An arginine juts from a helix at the centre of this binding site, flanked by small hydrophobic patches, more arginines and a proline-rich loop. It belongs to a bacterial helix-turn-helix transcriptional regulator, the target of an 89-residue minibinder.

Target: MSKPIPRECSIADALDLVGERWTLLVVRELSHGVRRFDQIVRNTGTSRDILTVRLRKLEAVGAVRRELYSTRPPRYEYHLTPAGAELCDVLITLMQWGDKHLNPEDPPLRWQHSCGNTLEPEVVCRHCGEKAREGAHSPSGRGALTEPVRVGES

Starting binder: SILDGLEFDGEEQELDFVINGIPMSLMYFPDPDDPDLNYFIALVEDDDGNYYPFTISASKYEELEALLDRAAEENYSVEEIKAALAALQ

Predicted structure:
């Protein structure tokens, strides 16, 4: 019996980076303007050995860059790149889900938006503005199911 | 020595270097209350892009420096460096 081949999936690839404990919380800190290693440790509660590894993985994929602010001795600040900053949209959506389902009475953090309202993010198709979840259909490509799936009728 | 850029003041530091094409970092973390608790994290990147941290007491600085110098002189592999750092923890 041959071993099954897992479906190819960009979500799975992203989780190899952000699916480890602490990684998205490191991104959160950087998105709030925290730049120093020691401050990131304090705000996330992770260990220094874990943070070292997480920052290097984020740097290796181009989501984070280091900036030298002292040469003798060498000291660095950490920044999101434009690619890393796109993970902030993931964080905002994740926070909304957590607020709704895990903290419905008293969400710990709210953002104001430049439109004048409390931020309420929604994932839409950019072509039509409909909710992406409600209109998405007919997956294709190498990550699609390998056998035809008939939608359950009735 | 590979570690000549470090200054053991009261603040943390991060030094990047390469041994035999193997990317490495050494981070120094001073303890604000007890210098006997100062430590390093040595980070090794393997051929597959995996990262391996090793926590080493700063009291072993001379042993760490000798290890890294020997690794460069004797062309240690990634696995030999990891084993030597693990033995120093």

Every structure and binding effect here is a computational prediction, with nothing measured in the lab. Each candidate is made from, and compared with, the best design so far, and only improvements are kept. Mutated residues are always the binder's, and the partners they touch are the target's.

What does E12D/S25T/Y51L do, given that E12 hydrogen-bonds to R75, S25 to R56, and Y51 covers V53, R56 and K57? Predicted affinity is far lower. No reliable complex emerges to show why.

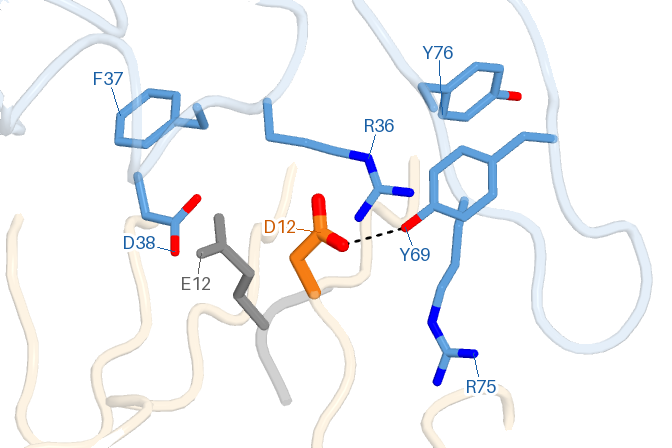
E12D near target D38 and R75, with the old side chain gray, the new one orange and target residues blue. Here and below, any dashes link polar atoms that lie close in one sampled model; the text counts only contacts that most of the models share.

How about E12Y/Q13E/L43M, where E12 sits near the like-charged D38, Q13 touches P73, and L43 meets T52 and R56? This is a poorer predicted binder. Y12 reaches F37, E13 stays on P73 and M43 adds V53, so the contacts don't explain the loss.

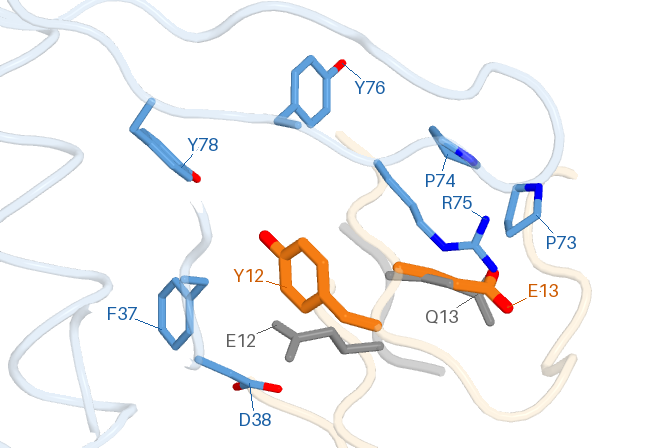
E12Y and Q13E near target F37, D38 and P73.

E14 forms salt bridges with R56 and R66, S25 bonds to R56, and F29 rests on F37 and R48, so what follows from E14D/S25A/F29I? It is predicted to diminish binding sharply. The pose is uncertain, but the smaller side chains may fall short of their partners.

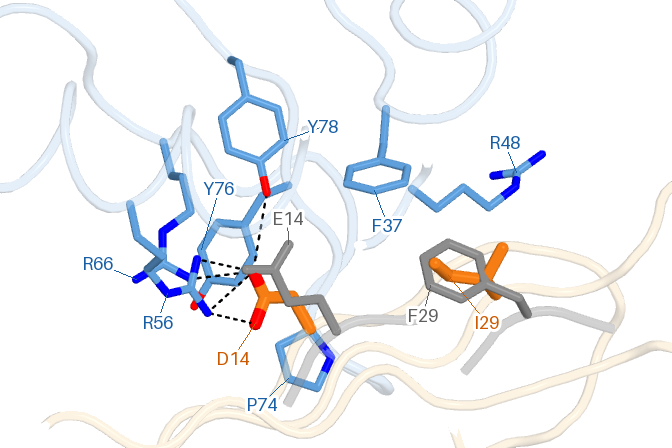
E14D and F29I with target F37, R48, R56 and R66.

And G5M/L43G/P53I, where G5 grazes P73 and P74, L43 meets T52 and R56, and P53 lies against D49 and V53? Predicted affinity drops steeply, with no dependable pose. Losing leucine's packing against the target helix is one plausible cause.

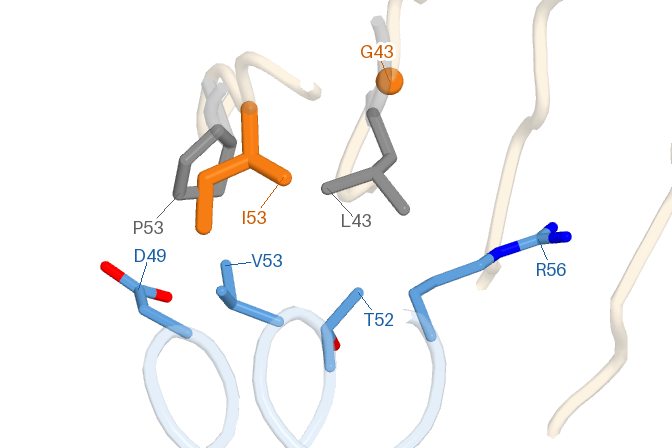
P53I and L43G facing target D49, T52, V53 and R56.

What of G5I/Q13S/Y76W, with G5 skimming the target's prolines, Q13 on P73, and the binder's Y76 making no lasting contact? It is predicted to boost binding and becomes the best design so far. I5 now sits against P74, S13 keeps P73, and W76 stays unengaged. Hydrophobic cover for the proline ring may help, though no mutation is tested alone.

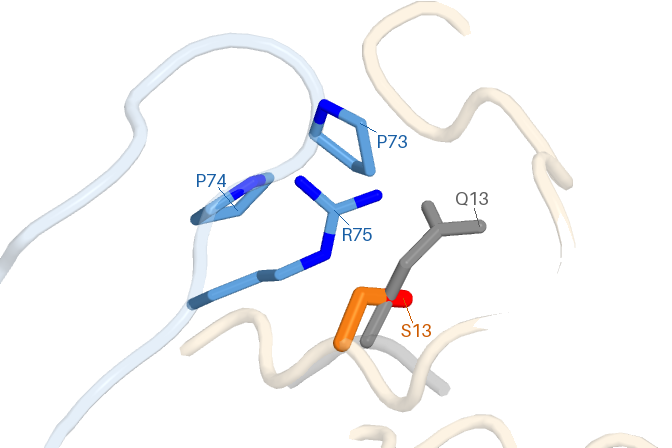
Q13S beside target P73, P74 and R75.

How does D4Q/D16W/Y51E fare, when D4 brushes R72, D16 pairs with R56 and R66, and Y51 covers V53, R56 and K57? It is a far poorer predicted binder and cannot be placed with confidence. Giving up both charge pairing and aromatic packing is probably costly.

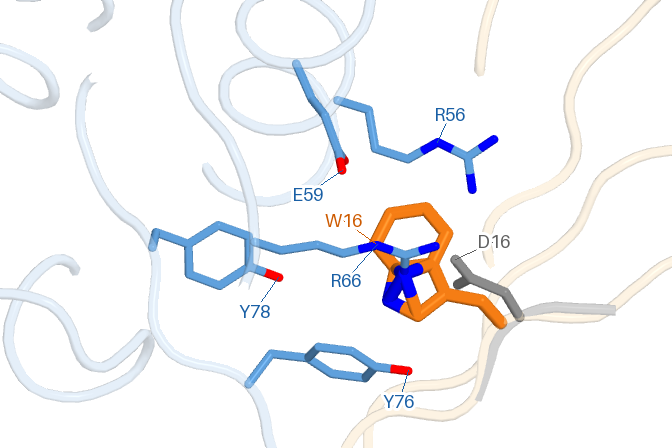
D16W near target R56, E59 and R66.

Y39 now only grazes R48, so what happens with Y39E alone? Predicted affinity is higher, and the mutation is carried forward. E39 forms a salt bridge with R48, suggesting that an acid suits this spot better than a bulky, loosely engaged ring.

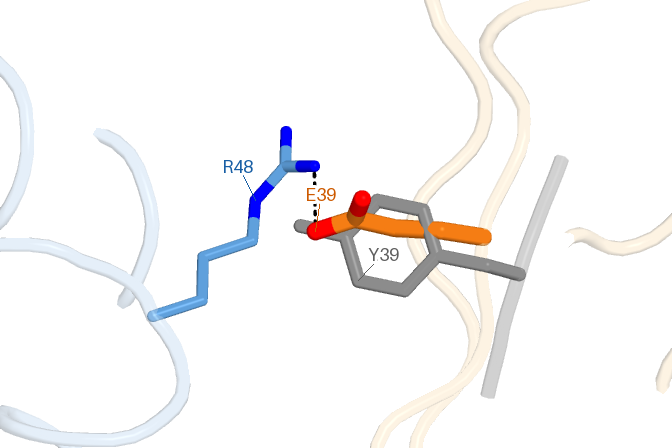
Y39E beside target R48.

What comes of E7Q/S13W/P53R, with E7 brushing R72, S13 on P73, and P53 against D49 and V53? Predicted affinity is much lower. Q7 grazes P73, W13 rests on it, and R53 even gains a salt bridge to D49, while the binder's F29 loses a contact with target D38. These contacts offer no clear explanation.

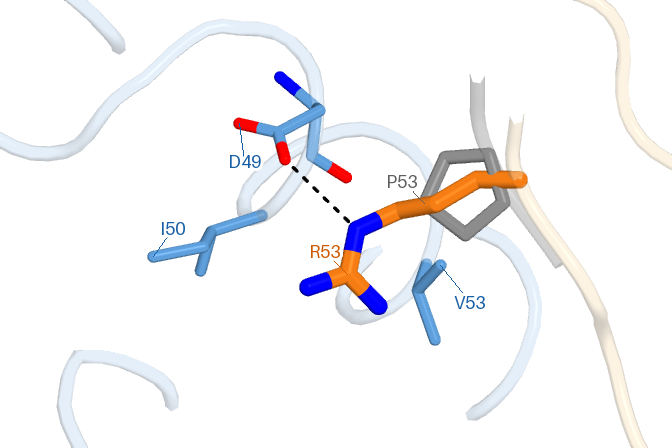
P53R with target D49, I50 and V53.

What does Y51F do by removing the hydroxyl from the ring over V53, R56 and K57? Predicted binding is essentially unchanged, and tyrosine stays. F51 keeps the same partners, so the ring seems to do the work.

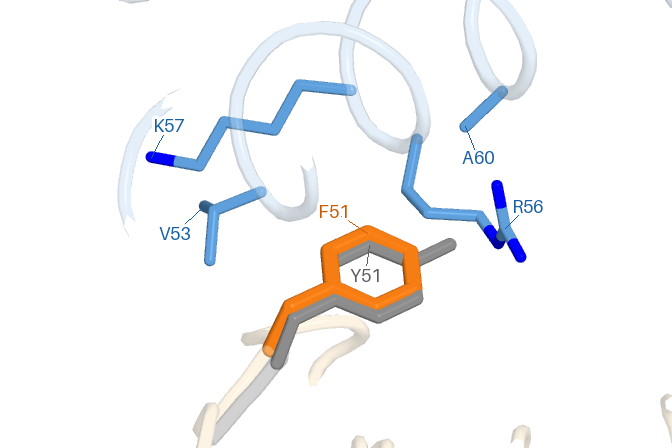
Y51F with target V53, R56 and K57.

And F8L/E11T/E39T, where F8 has no lasting partner, E11 pairs with R75, and E39 with R48? Predicted affinity holds about level, so the candidate is not kept. T11 merely skims P73 and R75, and T39 loses contact. Those salt bridges look dispensable, unless L8 compensates indirectly.

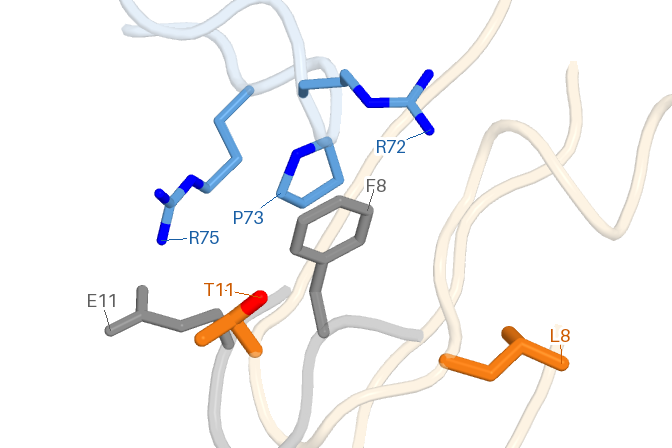
E11T and F8L near target R72, P73 and R75.

What happens with E11K/E14H/L43Y, given that E11 pairs with R75, E14 with R56 and R66, and L43 meets T52 and R56? The set is predicted to diminish binding greatly. K11 and H14 form no salt bridges, although H14 hydrogen-bonds to R66, and Y43 leaves R56. The binder's M27 and I41 also lose contacts, hinting that the sheet fits the helix less closely.

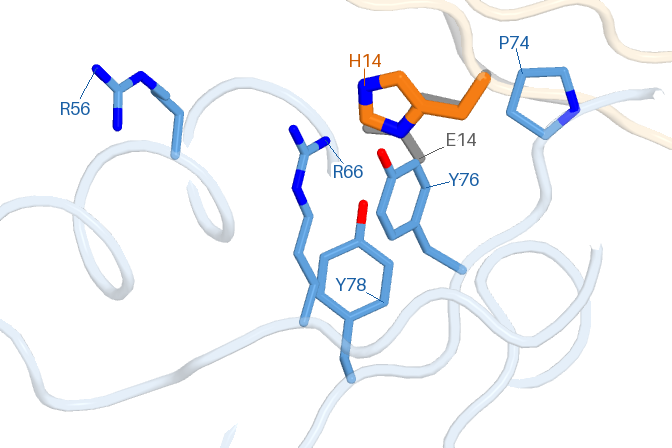
E14H among target R56, R66, P74 and Y76.

How about E14Y/F29W/P53K, replacing the acid at R56 and R66, the ring on F37, D38 and R48, and the proline on D49 and V53? The result is a much poorer predicted binder with no trustworthy pose. The larger side chains may crowd the interface.

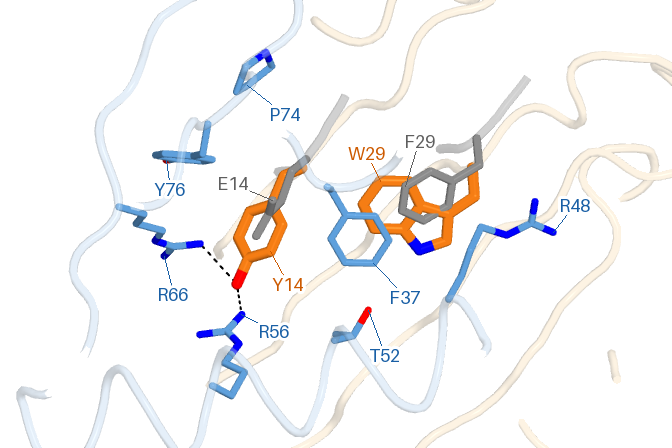
E14Y and F29W with target F37, R48, R56 and R66.

Where does S25G/F29Y/T55I lead, when S25 bonds to R56, F29 touches F37, D38 and R48, and T55 grazes D49? Predicted affinity is lower. I55 settles on D49, but Y29 leaves D38 and G25 loses the hydrogen bond. Glycine may also loosen the strand.

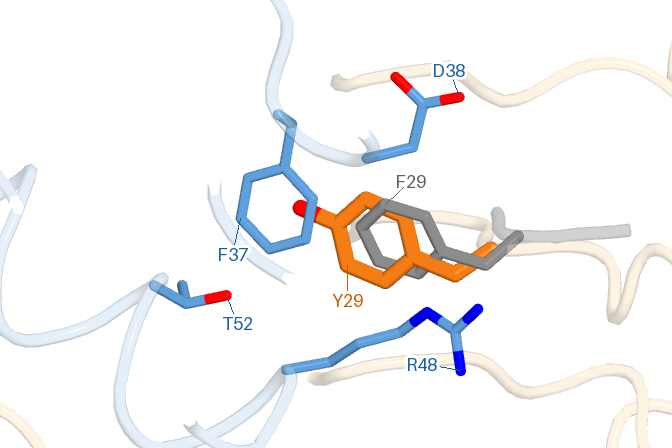
F29Y near target F37, D38 and R48.

What about E7D/E11Q/D16K, with E7 brushing R72, E11 paired with R75, and D16 with R56 and R66? It is predicted to diminish binding severely. D7 disengages, Q11 keeps only packing, and K16 puts a positive charge beside R66. Swapping attraction for repulsion there is the likeliest problem.

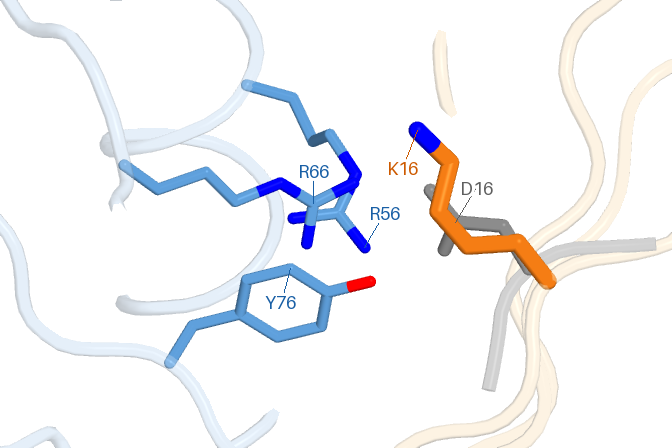
D16K beside target R56, R66 and Y76.

S13 touches P73, E14 pairs with R56 and R66 and bonds to Y78, and E79 has no steady partner, so what does S13F/E14M/E79D do? It gives a better predicted binder, the new best design so far. F13 lies on P73, while M14 packs against R66 and target Y76 and keeps the backbone hydrogen bond to P74. The binder's E12 gains a bond to Y69. Nonpolar packing may outweigh the lost salt bridges, though the credit cannot be divided.

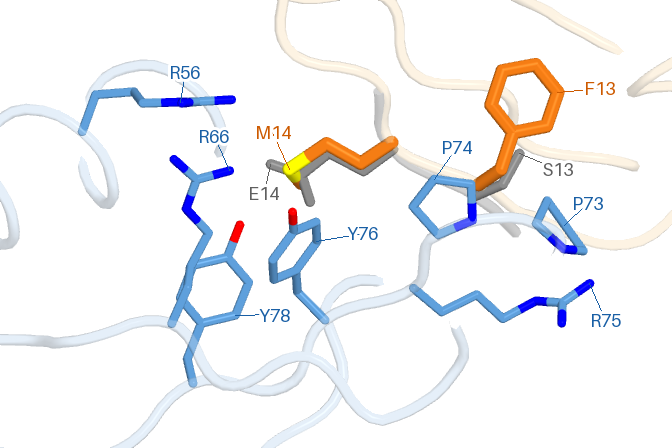
E14M and S13F with target R66, P73, P74 and Y76.

How does M14G/D16L/F29I fare, with M14 on R66 and target Y76, D16 paired with R56 and R66, and F29 on F37 and R48? Predicted affinity falls a long way. I29 keeps its partners, but G14 retains only its backbone bond and L16 simply leans on R66. New salt bridges from the binder's E11 and E45 apparently cannot make up the difference.

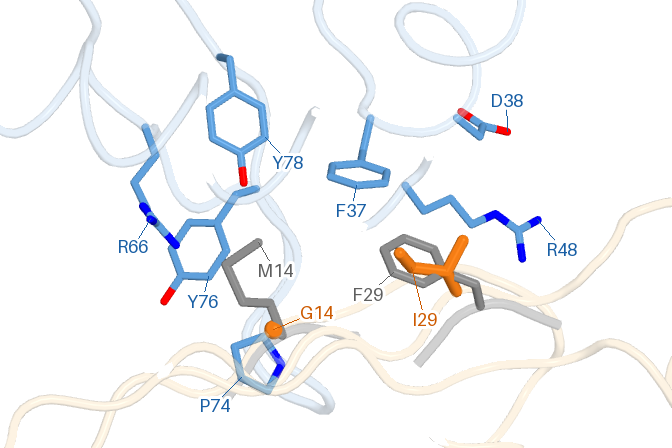
M14G and F29I near target F37, R48, R66 and Y76.

What if F29E alone replaces the ring on F37 and R48? This mutation is predicted to diminish binding. E29 still touches F37 and makes a backbone hydrogen bond with R48, but it sits near the acidic D38, and the binder's D9 and E39 lose their salt bridges. Charge repulsion and the missing ring probably both contribute.

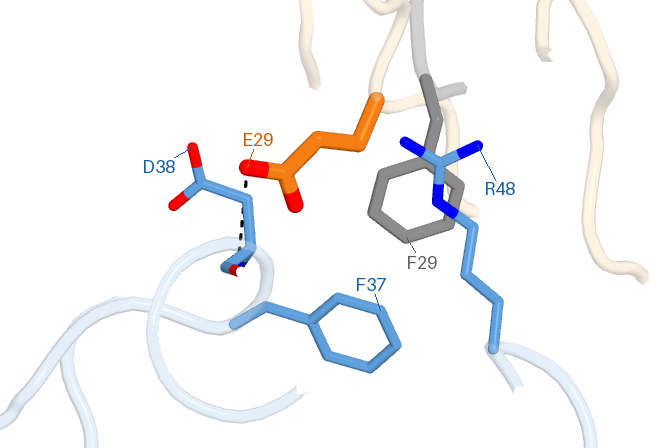
F29E with target F37, D38 and R48.

And F13D/M14Y/P53K, where F13 covers P73, M14 meets R66 and target Y76, and P53 touches D49 and V53? Predicted affinity is far lower. With no reliable complex to inspect, disrupted packing at the loop and helix is only a guess.

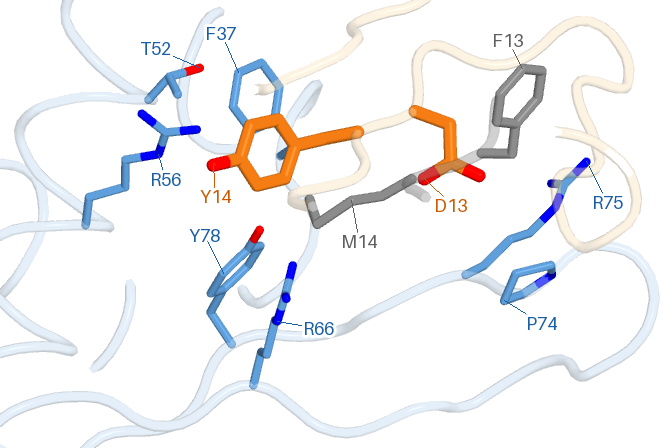
M14Y and F13D near target R66, P74 and R75.

The best design overall carries G5I/Q13F/E14M/Y39E/Y76W/E79D. It is a far better predicted binder than the start, with a confidently modelled interface.

Final binder: SILDILEFDGEEFMLDFVINGIPMSLMYFPDPDDPDLNEFIALVEDDDGNYYPFTISASKYEELEALLDRAAEENWSVDEIKAALAALQ

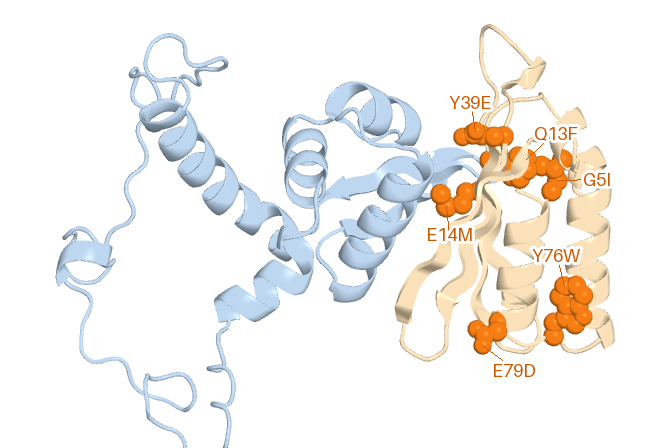
The final complex, with the target pale blue, the binder pale orange and side chains that differ from the start as orange spheres.

At the target's P73 and P74 loop, the predictions favor a backbone hydrogen bond from binder position 14, surrounded by hydrophobic side chains such as F13, M14 and L15. They favor an acid at binder position 16 for target R56 and R66, supported by serine at 25. Glutamate at 39 suits target R48 better than tyrosine does, although its salt bridge appears optional.

Along the target helix, the favored surface is largely nonpolar: binder M27, I41, L43 and P53, an aromatic ring at 51, and phenylalanine at 29 against target F37 and R48. The clearest thing to avoid is an acid at 29, next to target D38. Candidates that replace binder D16, S25, L43 or P53, or remove the ring at 51, all have lower predicted affinity too, though each of those mutations comes in company with others.